Reshaping a nanobody against a gephyrin-like protein

The target was a gephyrin-like protein from a bony vertebrate, possibly a single domain of it, and the binder was a 118-residue nanobody.

Target sequence: MQGILDPRPTIIKARLSCDVKLDPRPEYHRCILTWHHQEPLPWAQSTGTQMSSRLMSMRSANGLLMLPPKTEQYVELHKGEVVDVMVIGRL

Starting nanobody: QVQLVETGGGLVQAGGSLRLSCATSGFISDGDLLGWYRQAPGKERELVASILTVPYIYYADSVKGRFTISRDNAKNTISLEMNSLKPDDTAVYYCNIEDLLSDEPPNWGQGTQVTVSS

Predicted structure:
Amino acid sequence: MQGILDPRPTIIKARLSCDVKLDPRPEYHRCILTWHHQEPLPWAQSTGTQMSSRLMSMRSANGLLMLPPKTEQYVELHKGEVVDVMVIGRL
Amino acid sequence: QVQLVETGGGLVQAGGSLRLSCATSGFISDGDLLGWYRQAPGKERELVASILTVPYIYYADSVKGRFTISRDNAKNTISLEMNSLKPDDTAVYYCNIEDLLSDEPPNWGQGTQVTVSS
């Protein structure tokens, strides 16, 4: 039942695989979601963090990491923090 | 590529309202970021508002509470409702579709001029 009529993307919670510095604007990074044994949340590893791997990362990504804008209080997120990820393919 | 046509600009007095529209010629996918940018003479183009999906909507601090971005799925259009306009809002406004699943540069329209007189 995959349908062109499903207007809402699936957004899930995932843990960041590495620290990330936030931009003043929201950013959306391609990522790979990986579930580990006995862990309830997957880990999201950004595939766009290295310039040399970006073309390859498009073919392997199954998620879109949704980073909030930085604030005066929070200028970065740390490994293990829970973030939103839009699912962009079959898991 | 997708064609983008901005309409709805014009001259308006401070405190007034305008509604900008952006017609797109193609289909929008889940990985597309839809946005409105503006550029005043001699300044860099700045993001005013963007929408990926509800509730993931962003507004620049300078327009928050006054501007509303929306999408009309039936008409395949992106809109920017601008209220309580200020002279500082004067700029050429551009809509944009950015394919977040690609490294291709964003596609831009020709823009529409908004001029807010004091």

All structures here were computed, and every statement about binding is a prediction from a modeled interface, not a measurement. Residues are numbered sequentially along each chain, not by an antibody scheme.

The starting design used all three binding loops. From CDR1, Leu33 rested on the target's Tyr28. From CDR2, Leu52 met Tyr28 and Met66, Thr53 met Pro9, Tyr56 lay against Ile11 and Met66 while hydrogen bonding to Asp84, and Tyr58 covered Pro26 and Pro69. From CDR3, Leu100 sat on Tyr28 and Leu64, Leu101 touched Ile88 and made a backbone hydrogen bond to Arg30, and Asp103 formed a salt bridge with Arg30 and leaned on Arg54. The framework's Leu47 reached the target's Arg25.

Each mutant was built on the best design so far, called the template, and compared with it. All substitutions were in the nanobody.

Mutant 1. Ser29Gly + Tyr58His + Ser102Thr. Ser29 had no lasting contact, Tyr58 lay on the target's Pro26 and Pro69, and Ser102 only grazed its Arg30 and Met58. The mutant was expected to be a stronger binder and became the template. The pose shifted: Gly29 stayed clear, His58 kept only Pro26, and Asp103 left Arg54, while Thr102 and Leu100 both gained backbone hydrogen bonds to Arg30. A firmer hold on that arginine may explain the gain, though no single substitution can be credited.

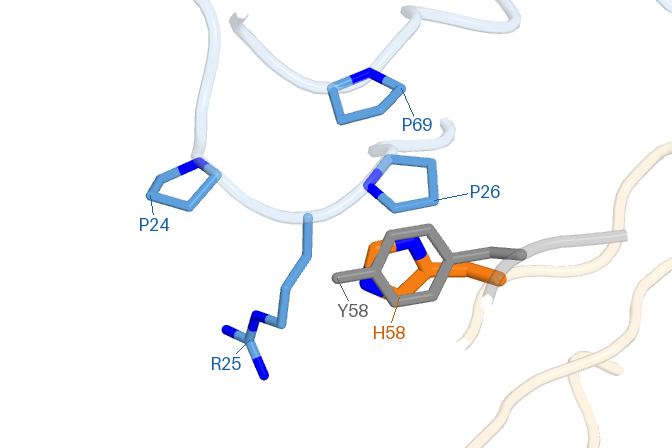
Tyr58His, with the old side chain in gray, the new one in orange and the target's Pro24, Arg25, Pro26 and Pro69 in blue. Only one of the repeated predictions is pictured each time, with dashes for its possible hydrogen bonds; the discussion ignores those that don't recur across predictions.

Mutant 2. Asp103Trp replaced the CDR3 residue that formed the salt bridge with the target's Arg30. The result was expected to be a much weaker binder, and it had no reliable pose. Tryptophan is bulky and uncharged, so lost charge pairing, crowding or both were probably responsible.

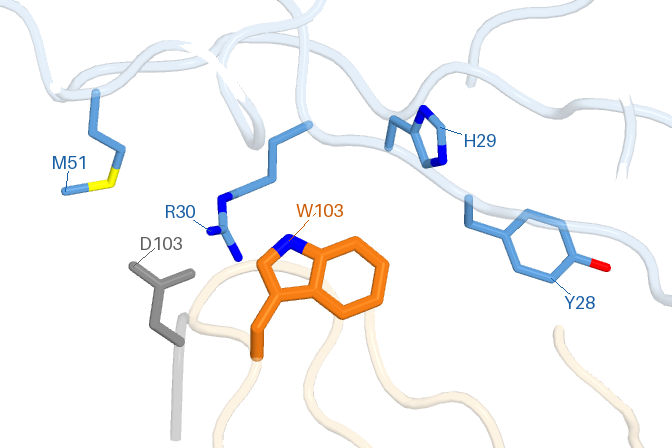
Asp103Trp laid onto the template's pose, with the target's Tyr28, His29, Arg30 and Met51.

Mutant 3. Leu33Phe + Thr102Ile + Asp103Tyr. Leu33 rested on the target's Tyr28, while Thr102 held Arg30 through a backbone hydrogen bond and Asp103 held it by charge. Predicted binding was far weaker, with no trustworthy placement. Losing the aspartate again was a plausible cause, but the other substitutions could have contributed.

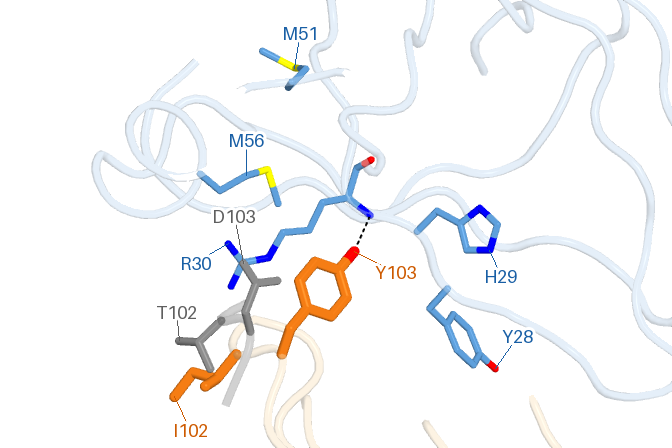
Asp103Tyr and Thr102Ile near the target's Tyr28, His29, Arg30, Met51 and Met56.

Mutant 4. Tyr56His altered a CDR2 ring that lay on the target's Ile11 and Met66 and hydrogen bonded to Asp84. The mutant was expected to bind about as well as the template, which was retained. His56 kept only the Met66 contact, suggesting that the bond to Asp84 and the reach to Ile11 added little. An exposed hydrogen bond often gains little over bonding to water.

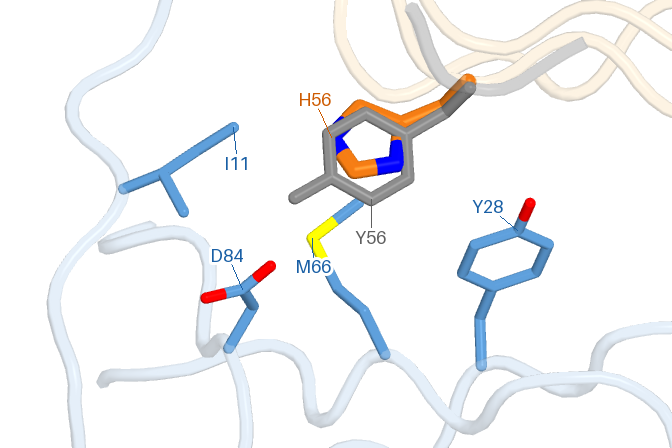
Tyr56His with the target's Ile11, Tyr28, Met66 and Asp84.

Mutant 5. Leu101Tyr changed a CDR3 side chain that sat against the target's Leu64 and Ile88. A much weaker binder was predicted, and its position on the target was uncertain. That aliphatic patch probably suited a compact leucine better than a long, rigid ring with a polar tip.

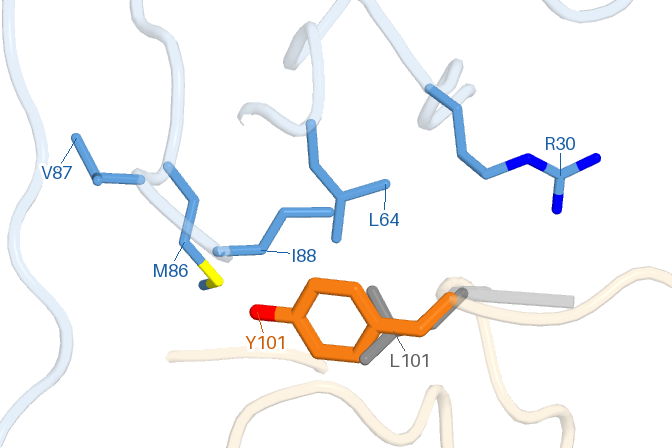
Leu101Tyr overlaid on the template's pose, with the target's Arg30, Leu64, Met86, Val87 and Ile88.

Mutant 6. Leu100Met. The leucine nestled against the target's Tyr28 and Leu64, and its backbone bonded to Arg30. Expected binding was essentially unchanged, so the template stayed. Met100 kept both nonpolar contacts but lost the hydrogen bond, and Tyr56 settled against the target's Asp84. Flexible and close to leucine in size, methionine could probably adapt to the same space.

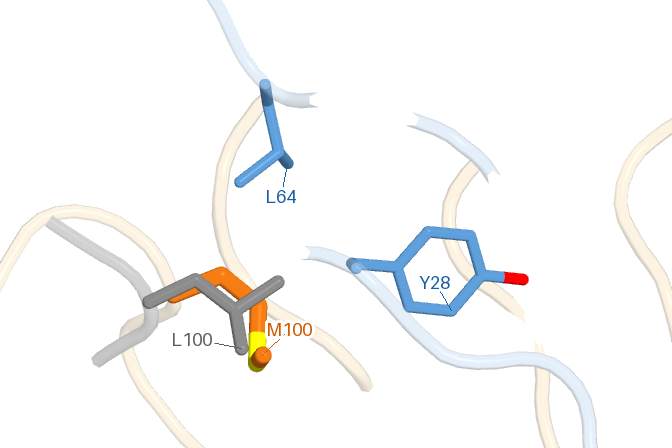
Leu100Met beside the target's Tyr28 and Leu64.

Mutant 7. Leu52Pro + Leu100Tyr. Both leucines touched the target's Tyr28, with Leu52 also on Met86 and Leu100 on Leu64 and bonded to Arg30. This pair was expected to make a far weaker binder, and no convincing complex emerged. Proline may have distorted CDR2, or tyrosine may have crowded CDR3; the two effects could not be separated.

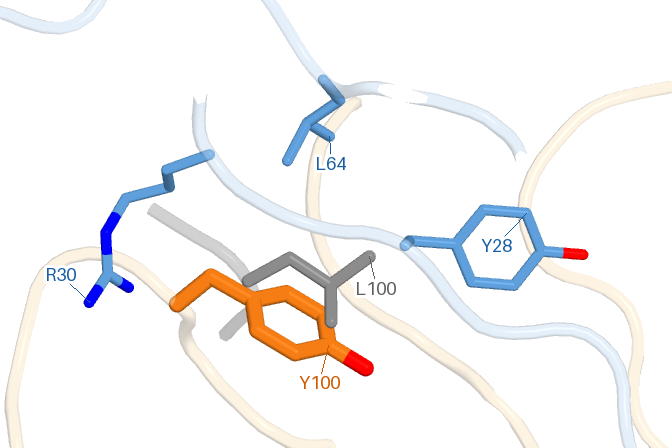
Leu100Tyr placed on the template's pose, with the target's Tyr28, Arg30 and Leu64.

Mutant 8. Leu33Phe + Leu100Ile. Leu33 shared the target's Tyr28 with Leu100, which also contacted Leu64 and Arg30. The prediction was for much weaker binding, without a dependable pose. Both replacements were hydrophobic, so shape was the likelier problem: phenylalanine adds bulk, and isoleucine branches closer to the backbone. Either could have upset the fit around Tyr28.

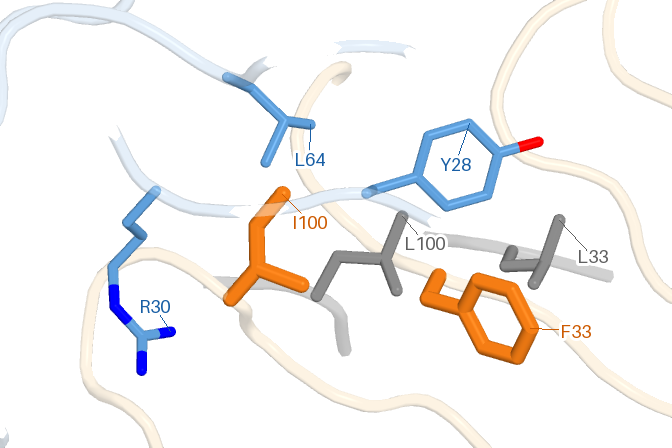
Leu100Ile and Leu33Phe with the target's Tyr28, Arg30 and Leu64.

Mutant 9. Asp30Ile + Tyr56Ile + Leu100Trp. Asp30 in CDR1 touched the target's Pro9, Tyr56 contacted Ile11, Met66 and Asp84, and Leu100 engaged Tyr28, Leu64 and Arg30. The mutant was expected to be a far weaker binder and could not be placed with confidence. Tryptophan may have been too large for the leucine's site, though all three loops had changed at once.

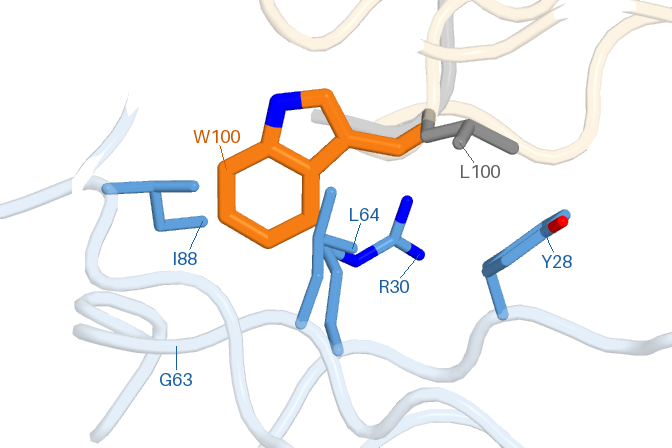
Leu100Trp laid onto the template's pose, with the target's Tyr28, Arg30, Gly63, Leu64 and Ile88.

Mutant 10. Asp30Trp + Thr53Val replaced two polar residues that both lay against the target's Pro9. Expected to be a much stronger binder, this mutant became the template. Trp30 spread over the target's Arg8, Pro9 and Met86 and hydrogen bonded to the backbone of Pro7. Val53 stayed on Pro9, and Tyr56 gained packing against Asp84. The indole offered a broad face plus an NH donor, while valine put a methyl in place of threonine's hydroxyl. Both plausibly suited this proline-rich stretch, but their shares of the gain were unresolved.

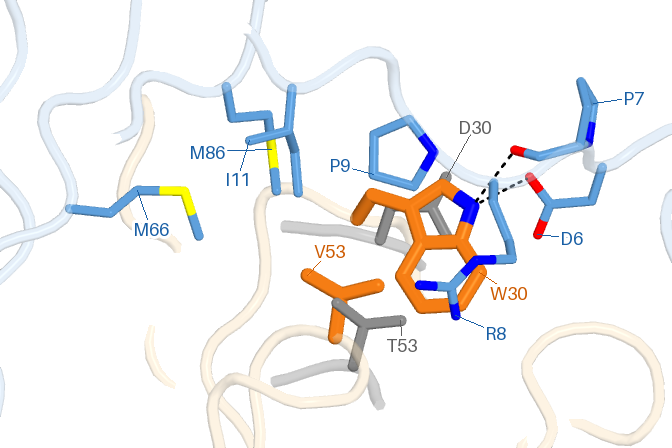
Asp30Trp and Thr53Val with the target's Asp6, Pro7, Arg8, Pro9, Ile11, Met66 and Met86.

Mutant 11. Leu52Pro + Asp103Asn. Leu52 lay on the target's Tyr28 and Met86, and Asp103 paired with Arg30 and again touched Arg54. Binding was predicted to fall sharply, and the pose was unreliable. Asparagine keeps aspartate's size without its charge, which would remove the salt bridge, but the proline alone might have done as much harm.

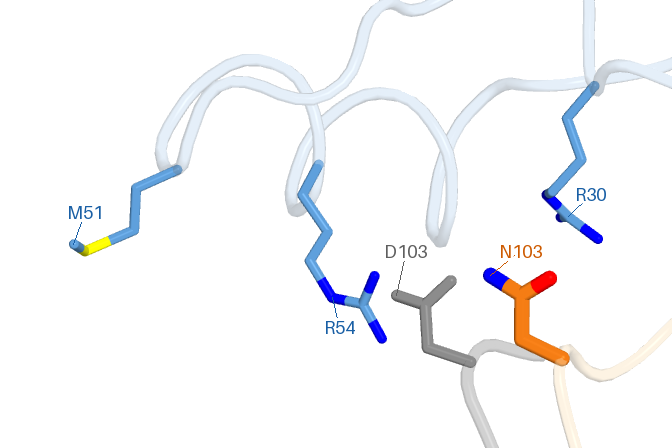
Asp103Asn near the target's Arg30, Met51 and Arg54.

Mutant 12. Leu100Phe revisited the residue that sat on the target's Tyr28 and Leu64 with a backbone bond to Arg30. It was expected to give a much weaker binder. Phe100 still reached Tyr28 and Leu64, but the pose moved, the Arg30 bond disappeared, and Trp30 lost its bond to the target's Pro7. Methionine had given up the Arg30 bond at no evident cost, so the likelier cause was a rigid ring displacing the nanobody.

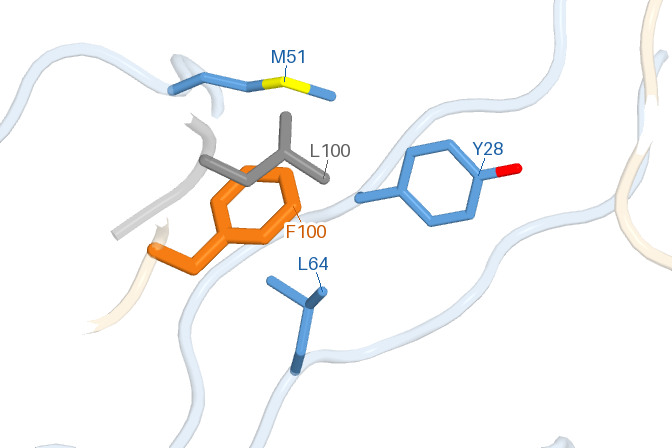
Phe100 in place of Leu100, with the target's Tyr28, Met51 and Leu64.

Mutant 13. Trp30His changed the ring that covered the target's Arg8, Pro9 and Met86 and bonded to the Pro7 backbone. A weaker binder was expected. Yet His30 kept all those contacts and added Asp6, while His58 picked up the target's Arg25. The contacts alone did not explain the decline; perhaps the smaller, more polar ring buried less nonpolar surface.

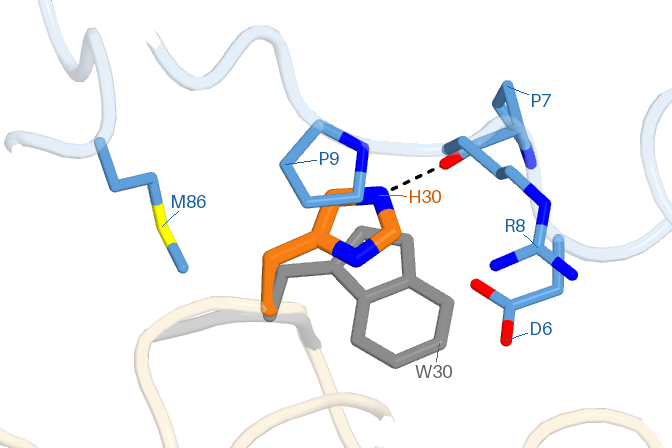
Trp30His with the target's Asp6, Pro7, Arg8, Pro9 and Met86.

Mutant 14. Trp30Phe + Leu101Tyr. Trp30 held the target's Pro7 to Pro9 stretch and Met86, and Leu101 touched Ile88. This combination was predicted to bind far more weakly and found no credible pose. Phenylalanine has no ring NH to offer Pro7, but Leu101Tyr had been as damaging by itself, so little could be concluded about position 30.

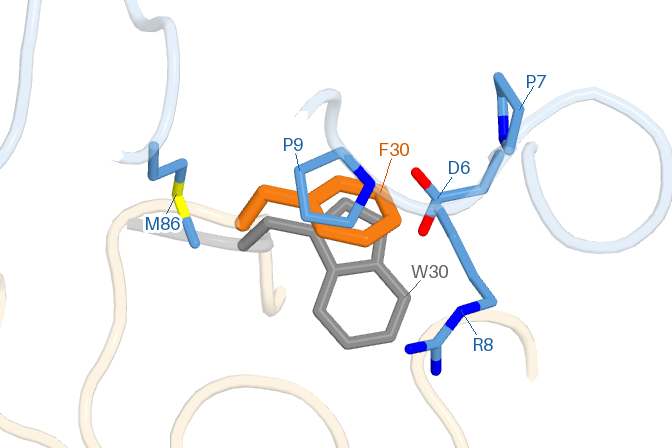
Trp30Phe overlaid on the template's pose, with the target's Asp6, Pro7, Arg8, Pro9 and Met86.

Mutant 15. Leu52Phe + Leu101His + Asp103Glu. Leu52 contacted the target's Tyr28 and Met86, Leu101 its Ile88, and Asp103 its Arg30 and Arg54. The expectation was a much weaker binder, with the complex left poorly defined. Keeping the negative charge did not rescue this combination. Glutamate's extra length or either new ring could have spoiled the fit.

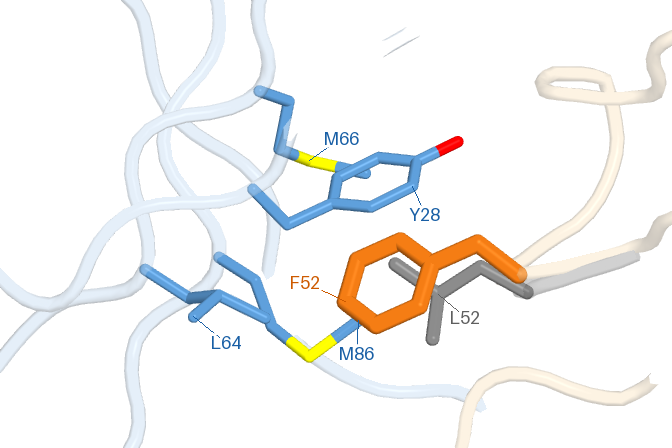
Leu52Phe placed on the template's pose, with the target's Tyr28, Leu64, Met66 and Met86.

Mutant 16. Val53Ala shortened the CDR2 side chain that rested on the target's Pro9. The mutant was expected to be a far weaker binder. Ala53 made no persistent contact with the target. Threonine and valine had both reached Pro9, so a branched side chain of their size was probably needed to fill the gap.

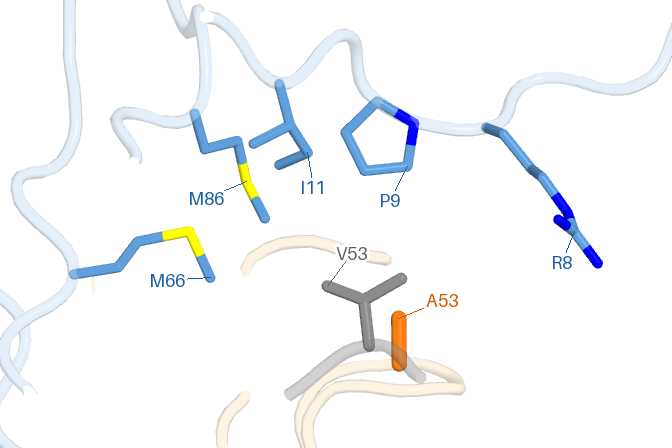
Val53Ala with the target's Arg8, Pro9, Ile11, Met66 and Met86.

Mutant 17. Val54Pro replaced a CDR2 residue that made a backbone hydrogen bond to the target's Arg8. The result was expected to be a stronger binder, and it became the template. Pro54 lost that bond and merely brushed Arg8, so its contacts did not account for the gain. Next to the nanobody's existing Pro55, it may have stiffened the loop in a shape suited to the target.

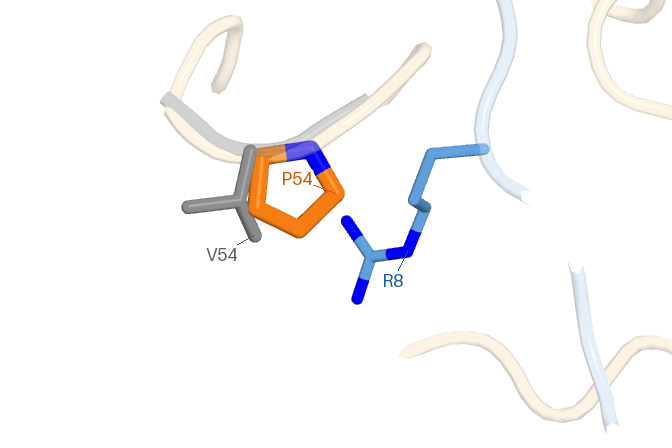
Val54Pro beside the target's Arg8.

Mutant 18. Leu52Gly removed the side chain that spanned the target's Tyr28 and Met86. Much weaker binding was predicted, and no pose could be trusted. Glycine probably left a hole in the hydrophobic middle of the interface and may also have loosened CDR2.

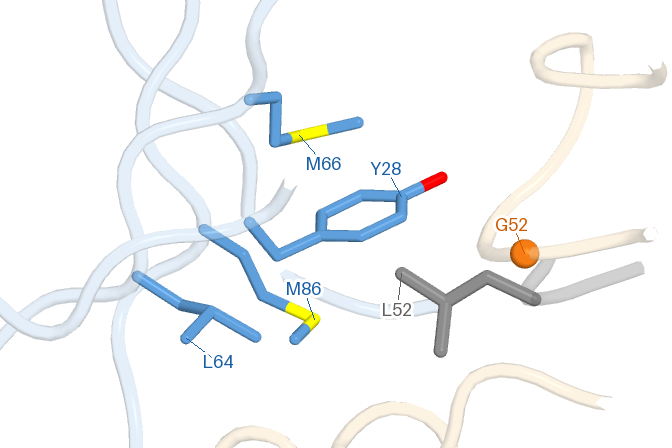
Leu52Gly laid onto the template's pose, with the target's Tyr28, Leu64, Met66 and Met86.

The best design overall was mutant 17, carrying Ser29Gly + Asp30Trp + Thr53Val + Val54Pro + Tyr58His + Ser102Thr. It was expected to be a much stronger binder than the starting nanobody, and its interface was modeled with confidence.

Final nanobody: QVQLVETGGGLVQAGGSLRLSCATSGFIGWGDLLGWYRQAPGKERELVASILVPPYIHYADSVKGRFTISRDNAKNTISLEMNSLKPDDTAVYYCNIEDLLTDEPPNWGQGTQVTVSS

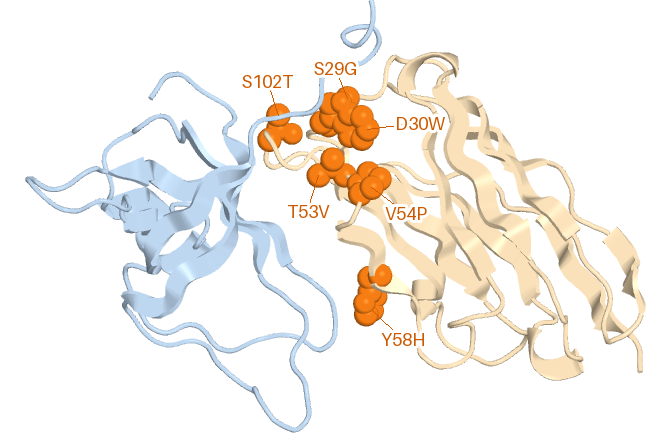
The final complex, with the target in pale blue, the nanobody in pale orange and the side chains that differ from the start as orange spheres.

For this target, the predictions favored a close-fitting aliphatic center. The nanobody's Leu33, Leu52 and Leu100 surrounded the target's Tyr28, and Leu101 rested on Ile88. Methionine was tolerated at position 100, but phenylalanine there, tyrosine at 101 and glycine at 52 were each heavily penalized. Leu33 was only ever changed alongside other residues, so its requirements were less certain.

At the target's Arg30, the predictions favored Asp103 for the salt bridge, supported by backbone hydrogen bonds from positions 100 and 102. Along the target's Asp6 to Pro9 stretch, they favored a large ring with a hydrogen bond donor at position 30, tryptophan over histidine, together with valine at 53 and proline at 54. Position 56 accepted tyrosine or histidine against the target's Met66.

The changes to avoid, by these predictions, were putting rings in place of the central leucines, shrinking positions 52 or 53, and trading Asp103 for an uncharged aromatic residue.